Binder design against a Bacillaceae GntR family regulator

The target is a GntR family transcriptional regulator from Bacillaceae.

Target sequence: MEIDMQPLEEKAFEFLKEQLIHGEYLPGTLLSENEIANSLNMSRTPVRAAISRLEREGFLETVKNRGILVRDISYKEFLEINQVIYSFQYYLFHLQKPEKLDIDVKGLEYHLSEQQKCTENNDYLGYAKHSALFLRTMISGTNNQEMLKIIDGFFDRIIRFAIVNYIRTPHHSHYSANETNQKLLEALTNEDYDQIKAYLHIYFEKIKKRFS

Starting minibinder: MSEEDEQKILRFMSRIYRFLYRLYRFAKSKGDDKLAKKIQDIIYEFVYYQVKFVDRFLKKIRSV

Folding the sequences together gives this model.
């Protein structure tokens, strides 16, 4: 078992990232290194290192002489992420032969069931996480590790976008992935690939229309 | 009001939001949907004014 030589920095990074993803720090919040260090019972050095990592990941921005800004979610960035996702889905269902698909249907069923349970319990964070895992499970059918690395790199930003949007728009409908994913799973089970392509295209167009 | 005072207000508003959001999540974890919904309504009203304050502050410091 290898020893991690920077456990405090890693603890601070994971804590702050979780706070950002879960919506504890809204976009536009101005953070203080001292306040973060005090809340974690740490010195400023590991906290500053963790903040630098989060800046490189696009969650935070140092504002000269004012502190550390929690970056706003970007609708443009979200649309660009969804373009990449749709391109991978397009590859999976338009360009691969059906007999080469290696889609984990049981995994899709599991994540859909869990997101539906989260909806019943008004657990939006759990809903968003399982909806994202449903997507990841679908893309894993490509057996393409580079695509999975890219999807995994979007995961935290997709979840954060969902949570912040949920908090900011309480009067909108927010559980629409239940219906979409149910329809995708049914079509996949029936091997109705034309229906899958149609649902994916319609969903992408809805995202474009809503967030453009 | 000084820029320093505005920064303090922003930090205080952020603390209030975090307590409200944590209370919301706690109520949800215990199945108290009525309390969670009331807290969610409070959060929505608070966030509306917080966002306006943040936007005004950022325009001020970035316009220089």
């Amino acid at each position: 078992m290898e020893i991690d030589m920077q456990p405090l920095e890693e603890k601070a990074f994971e804590f702050l990232k979780e706070q950002l993803i879960h919506g504890e720090y809204l976009p536009g919040t101005l953070l203080s290194e001292n306040e973060i260090a005090n809340s974690l019972n740490m010195s400023r050095t590991p906290v500053r290192a963790a903040i630098s990592r989060l800046e490189r990941e696009g969650f935070l921005e140092t504002v000269k002489n004012r502190g550390i800004l929690v970056r706003d979610i970007s609708y443009k960035e979200f649309l660009e992420i969804n373009q990449v996702i749709y391109s991978f889905q397009y590859y999976l269902f338009h360009l691969q032969k059906p007999e080469k698909l290696d889609i984990d249907v049981k995994g899709l069923e599991y994540h859909l069931s869990e997101q539906q349970k989260c909806t019943e319990n008004n657990d939006y964070l759990g809903y968003a996480k399982h909806s994202a895992l449903f997507l990841r499970t679908m893309i894993s059918g490509t057996n393409n590790q580079e695509m999975l690395k890219i999807i995994d790199g979007f995961f935290d930003r997709i979840i954060r976008f969902a949570i912040v949007n949920y908090i900011r728009t309480p009067h909108h409908s927010h559980y629409s992935a239940n219906e979409t994913n149910q329809k995708l799973l049914e079509a996949l089970t029936n091997e109705d690939y034309d229906q899958i392509k149609a649902y994916l295209h319609i969903y992408f167009e809805k995202i474009k229309k809503r967030f453009s | 009001m000084s820029e320093e005072d505005e920064q303090k207000i922003l930090r205080f508003m952020s603390r209030i939001y975090r307590f409200l959001y944590r209370l919301y999540r706690f109520a949800k974890s215990k199945g108290d949907d009525k309390l969670a919904k009331k807290i969610q309504d409070i959060i929505y009203e608070f966030v509306y004014y917080q966002v306006k304050f943040v936007d005004r502050f950022l325009k001020k410091i970035r316009s220089v």

Every structure here is computed rather than measured, so read each effect on binding as a prediction.

R11K: good idea or bad idea for binding? Arg11, in the binder's first helix, only grazes target Leu30 to Ser32, Glu35 and Arg66.

Result: Neither, really. Predicted binding holds steady, and the starting design stays. Lysine packs against target Leu30, and binder Ser14 gains a hydrogen bond to target Thr29, but these contacts bring no evident advantage.

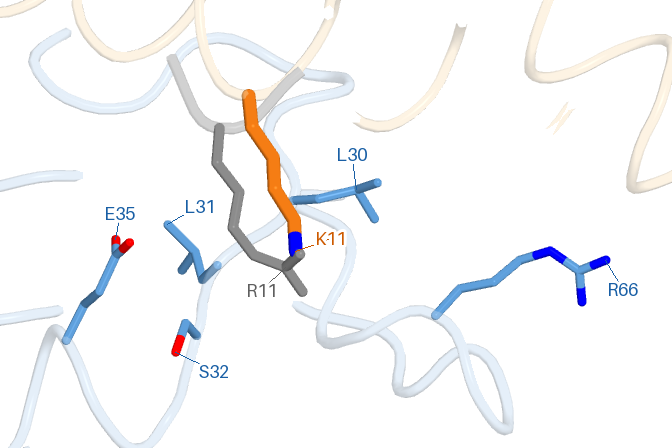
Binder swap R11K near target Leu30, Glu35 and Arg66, with the old side chain gray, the new one orange and target residues blue. Only one of the repeated predictions is pictured each time, with dashes for its possible hydrogen bonds; the description keeps to bonds found in a majority of the models.

Which is predicted to bind more strongly, the starting design or a mutant with Q7A and K28N? Both sites are in the first helix. Gln7 rests against target Leu30 and Arg66, while Lys28 packs on target Asn122 and hydrogen-bonds to its backbone.

Result: The mutant is predicted to bind more strongly, and both swaps carry forward. Ala7 makes little contact, and Asn28 keeps the packing without the hydrogen bond. Binder Asp33 now hydrogen-bonds to Asn122, and binder Arg11 settles on Leu30. Shorter side chains may let their neighbors fit better, though neither swap can be credited alone.

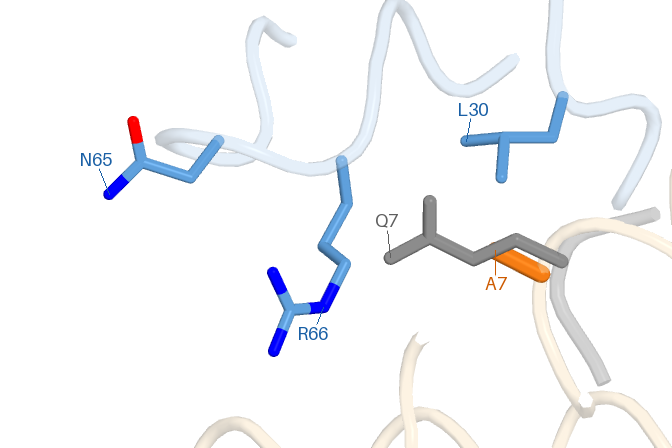
Binder swap Q7A near target Leu30, Asn65 and Arg66.

Does R11N improve recognition of the target? Binder Arg11 now leans on target Leu30.

Result: No, predicted recognition is unaffected, and Arg11 stays. Asparagine just brushes target Leu30 and Glu35, while binder Gln40 picks up a hydrogen bond to target Tyr166. Position 11 seems to need neither length nor charge.

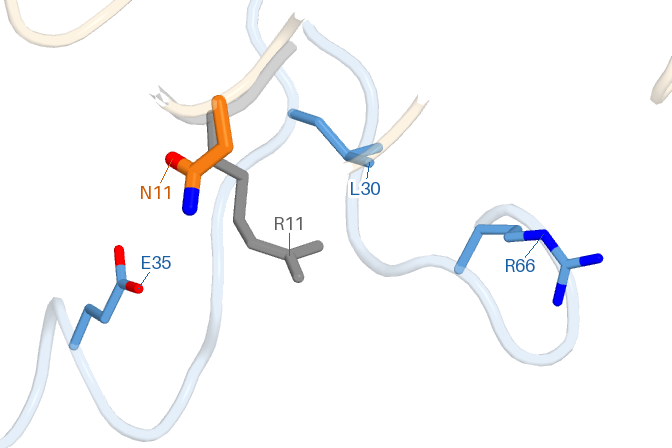
Binder swap R11N near target Leu30, Glu35 and Arg66.

Should you prioritize a mutant with Y21S and K37D? Tyr21, in the first helix, lies against target His22, Gly23, Glu24 and Ile167 and hydrogen-bonds to the His22 backbone. Lys37, in the second helix, has no lasting target contact.

Result: No, predicted binding falls sharply, and both swaps are dropped. The binder cannot be placed reliably, so its new contacts are unknown. Serine is probably too small to fill the ring's place, although Asp37 may share the blame.

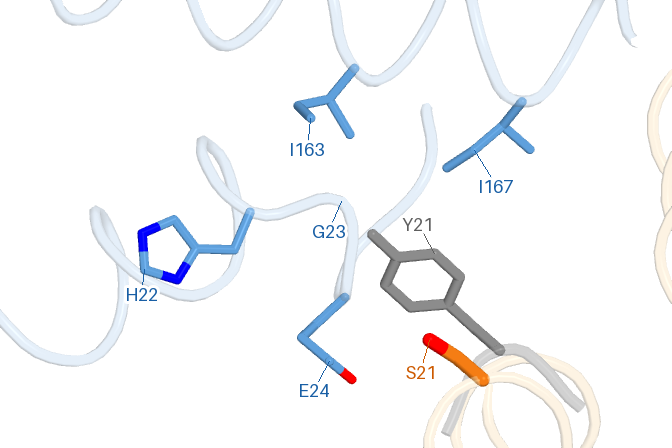
Binder swap Y21S near target His22, Gly23, Glu24 and Ile167.

If you tried Y24F with D33F, what would you anticipate? Binder Tyr24 packs on and hydrogen-bonds to target Tyr166. Asp33, in the second helix, hydrogen-bonds to target Asn122.

Result: A predicted improvement, and this becomes the best design so far. Phe24 keeps the packing on Tyr166, Phe33 covers target Asn121 and Asn122, and binder Asn28 gains a hydrogen bond to Asn122. Broader packing may outweigh the lost polar contacts, but the swaps are not tested separately.

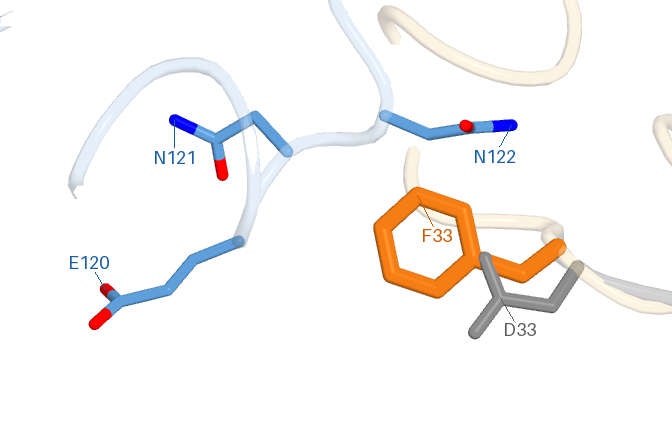
Binder swap D33F near target Glu120, Asn121 and Asn122.

Are S14D and Y21L together expected to strengthen binding? Binder Ser14 sits against target Thr29, and Tyr21 still spans target His22 to Glu24 and Ile167.

Result: No, predicted binding is much weaker, and neither swap is kept. Asp14 still touches Thr29. Leu21 reaches Glu24 and Ile167 but loses Gly23 and His22, including the hydrogen bond. Both mutants lacking Tyr21 fare badly, suggesting that its ring and hydroxyl matter, though each carries a second swap.

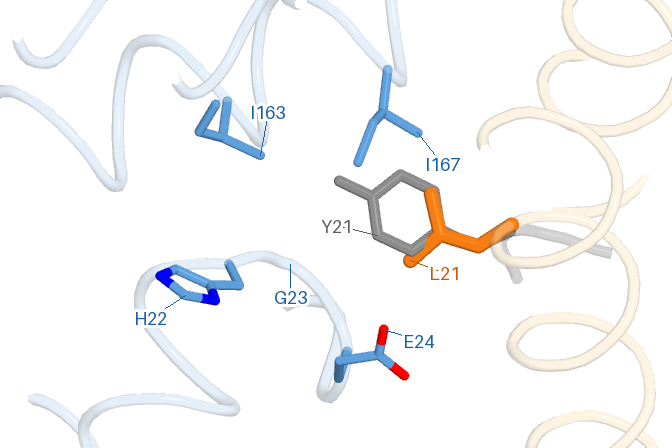
Binder swap Y21L near target His22, Gly23, Glu24 and Ile167.

E4Q with K37P: good idea or bad idea? Binder Glu4 has no regular partner on the target, and Lys37 only skims target Pro170 and His171.

Result: Bad idea; predicted binding drops, and the pair is discarded. Neither new residue holds a target contact, and binder Phe33 loses its packing on target Asn122. Proline lacks the backbone NH that helices use for hydrogen bonding, so it may distort the second helix near Phe33.

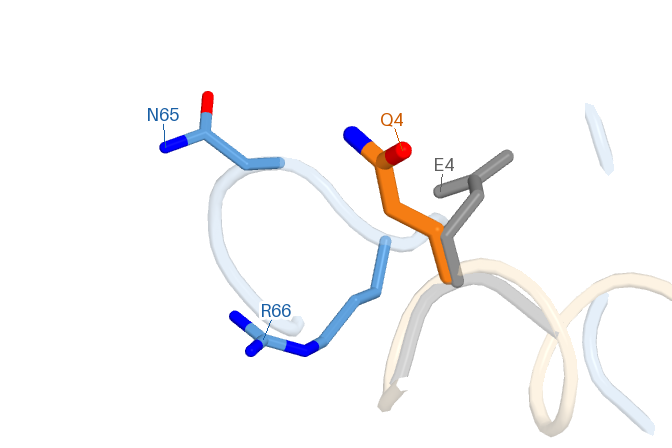
Binder swap E4Q near target Asn65 and Arg66.

Rank a mutant with R15Y and R22N against the best design so far: which is expected to bind more strongly? These first-helix arginines form salt bridges, Arg15 with target Glu35 and Arg22 with target Glu24.

Result: Neither; they look equivalent in the prediction, so the arginines stay. Tyr15 and Asn22 hydrogen-bond to the same glutamates. Neutral donors seem to serve about as well as positive charges here.

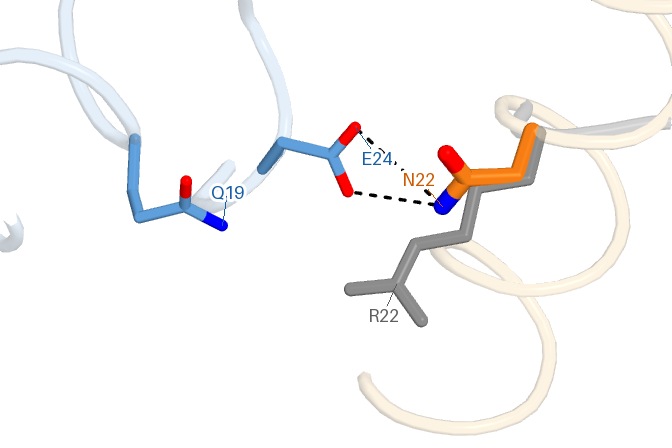
Binder swap R22N near target Gln19 and Glu24.

Does L23K confer better recognition? Leu23, in the binder's first helix, makes no sustained contact with the target.

Result: Yes, predicted recognition improves, and Lys23 carries forward. It makes no sustained contact either, although binder Gln50 gains a hydrogen bond to the backbone of target Pro27. The local contacts do not explain the gain, which may come indirectly through the binder's fold or charge.

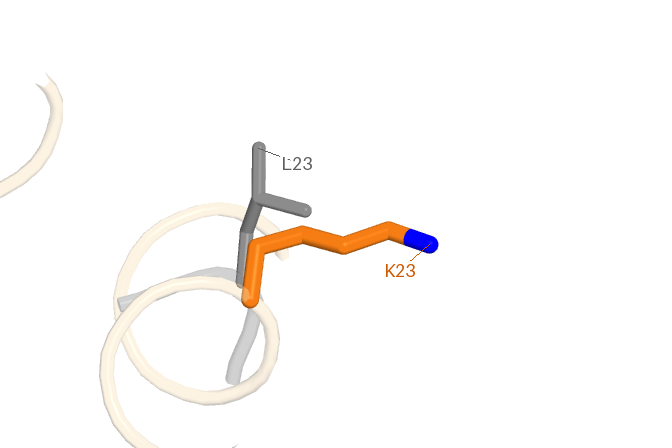
Binder swap L23K, with no target residue close enough to draw.

Should you put a mutant with R11F and N28T high on your list? Binder Arg11 packs on target Leu30 and now hydrogen-bonds to the backbone of target Arg66. Binder Asn28 packs on target Asn122, hydrogen-bonding to its side chain and backbone.

Result: No, predicted binding falls steeply, and both swaps are set aside. Phe11 spreads over target Leu30, Leu31 and Ser32 without the bond to Arg66. Thr28 touches Asn122 but makes no hydrogen bond to it. Since position 11 has tolerated other swaps, the shorter, branched threonine is the likelier cause.

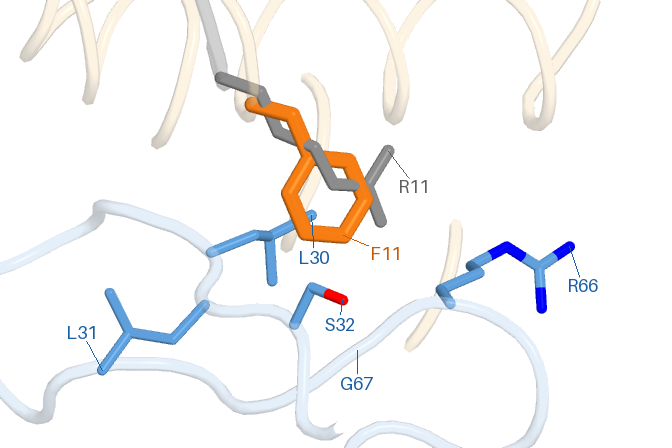
Binder swap R11F near target Leu30, Leu31, Ser32 and Arg66.

What would you expect from Q50K with V51D, both in the second helix? Gln50 packs on target Leu26 and hydrogen-bonds to the Pro27 backbone. Val51 is only just within reach of target Arg168.

Result: An improvement in modeled binding, giving a new best design so far. Asp51 forms a salt bridge with Arg168, while Lys50 only grazes target Leu26 to Thr29. Binder Arg15 loses its bridge to target Glu35. The new charge pair plausibly outweighs these losses, though its effect is not isolated.

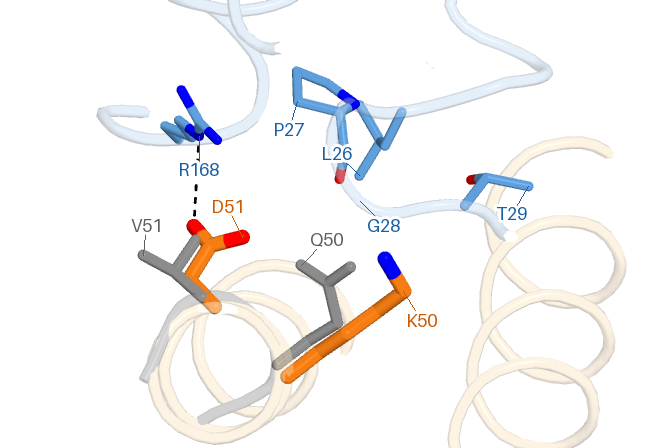
Binder swaps Q50K and V51D near target Leu26, Pro27, Thr29 and Arg168.

Is R11F paired with V64R expected to strengthen binding? Binder Arg11 still contacts target Leu30 and the Arg66 backbone. Val64, at the binder's tail, has no stable target contact.

Result: No, the predicted effect is neutral, and neither swap is adopted. Phe11 again covers target Leu30 to Ser32, and Arg64 finds no partner. Binder Asn28 loses its bond to the target Asn122 backbone, while binder Ser14 gains one to the Leu30 backbone. Phe11 appears tolerable, which points further toward N28T as the cause of the earlier drop.

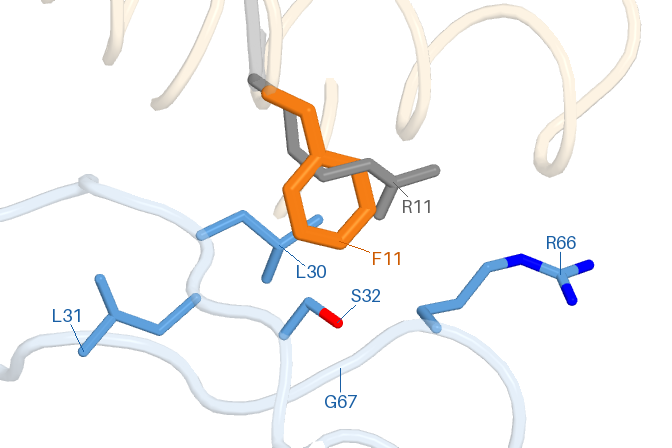
Binder swap R11F near target Leu30, Ser32, Arg66 and Gly67.

K8N with R11F: good idea or bad idea? Lys8, in the first helix, does not engage the target, and Arg11 retains its contacts with target Leu30 and Arg66.

Result: Neither. Predicted binding stays level, and the best design so far stands. Asn8 is also unengaged, and Phe11 packs as before. Its wider packing may simply offset the lost hydrogen bond.

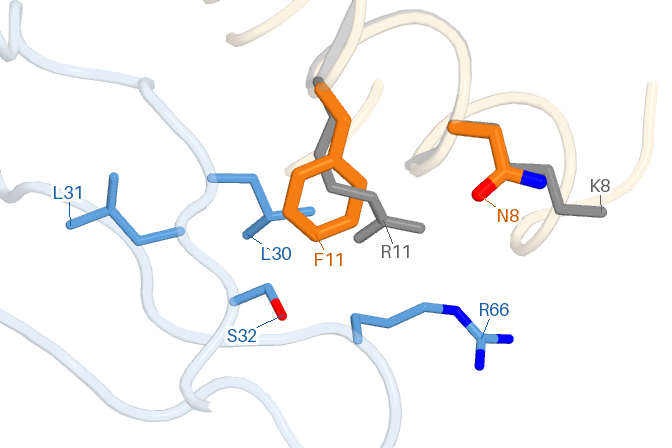
Binder swaps R11F and K8N near target Leu30, Leu31, Ser32 and Arg66.

Which ranks higher for predicted binding, S14H or the best design so far? Binder Ser14 now touches target Thr29 and Leu30 only lightly.

Result: They are predicted to be about equal, so serine remains. Histidine packs against Thr29 and hydrogen-bonds to it. That bond may merely replace one with water, leaving little net gain.

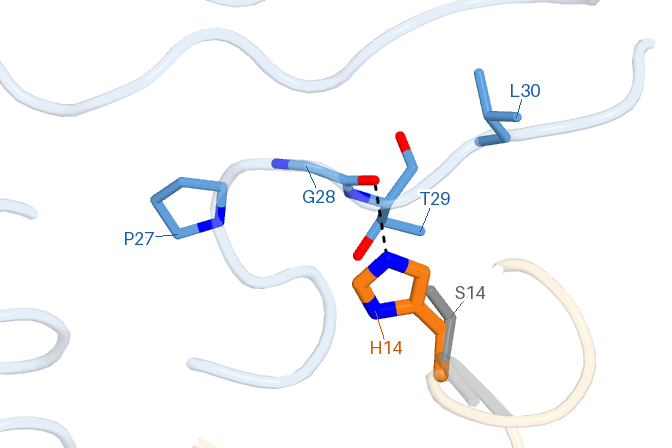
Binder swap S14H near target Pro27, Gly28, Thr29 and Leu30.

Does I9R help the binder recognize the target? Ile9, in the first helix, has no persistent target contact.

Result: No, predicted recognition worsens greatly, and Ile9 stays. Arginine has no target partner either. The first helix gains some contacts, including Arg15's bridge to target Glu35, but binder Tyr21 loses its packing on target His22. These shifts hardly explain so large a drop; isoleucine may support the binder's own fold in a way a charged residue cannot.

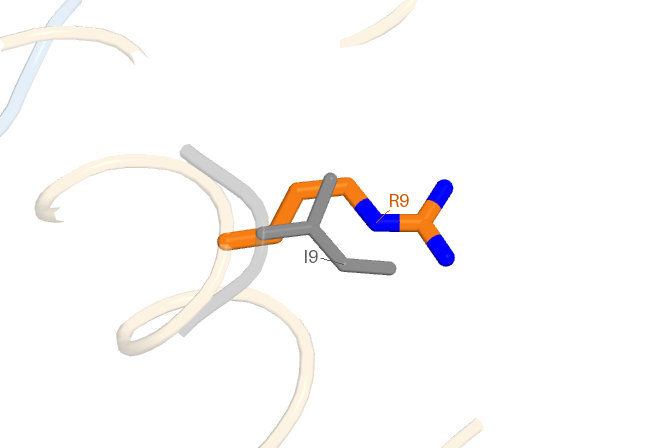
Binder swap I9R, with no target residue near enough to show.

Should a mutant with E6L and Y17F get priority? In the first helix, Glu6 has no steady partner on the target. Tyr17 packs on target Glu24, Leu26 and Ile167 and hydrogen-bonds to the Gly23 backbone.

Result: There is no particular reason; predicted binding is essentially unchanged, and neither swap is kept. Leu6 does not engage the target. Phe17 loses the Glu24 contact and the hydrogen bond but retains Leu26 and Ile167, suggesting that the ring matters more than the hydroxyl.

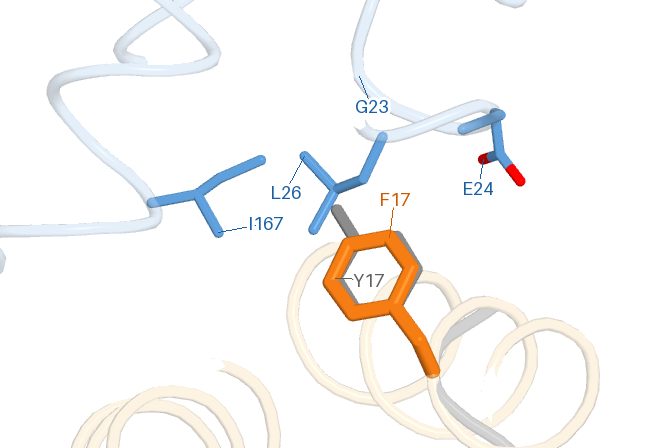
Binder swap Y17F near target Gly23, Glu24, Leu26 and Ile167.

The best design overall carries Q7A, L23K, Y24F, K28N, D33F, Q50K and V51D. It is predicted to bind far better than the starting design, with a confidently modeled interface.

Final binder: MSEEDEAKILRFMSRIYRFLYRKFRFANSKGDFKLAKKIQDIIYEFVYYKDKFVDRFLKKIRSV

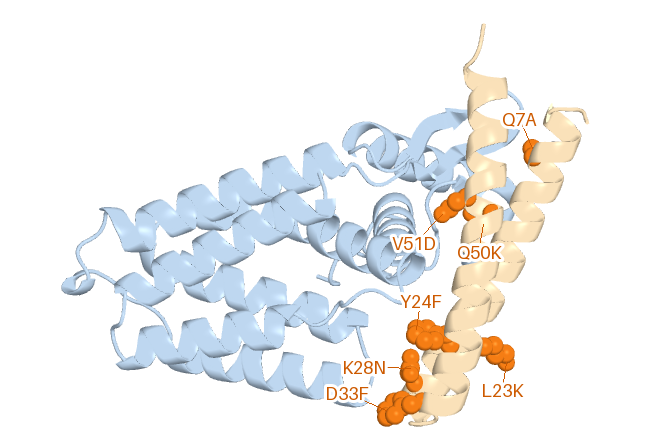
The final complex, with the target pale blue, the binder pale orange and side chains that differ from the start as orange spheres.

The predictions favor aromatic rings against the target's His22 to Leu26 stretch and Ile167: tyrosine at binder position 21, and tyrosine or phenylalanine at 17. They also favor a design with Phe24 against target Tyr166, Phe33 over target Asn121 and Asn122, hydrogen-bonding Asn28 beside Asn122, and acidic Asp51 facing target Arg168, although each of these arrives with a second swap. Away from the interface, lysine is favored over leucine at 23. Binder Val47, Val54, Leu58 and Ile61 supply nonpolar packing on target Leu26, Gly28, Leu69 and Val63, but their importance is untested.

Binder position 11 appears permissive, 14 accepts serine or histidine, and 15 and 22 can use either charged or neutral hydrogen-bond donors. The predictions argue against arginine at 9 and, less certainly because the swaps are paired, against serine or leucine at 21, threonine at 28 and proline at 37.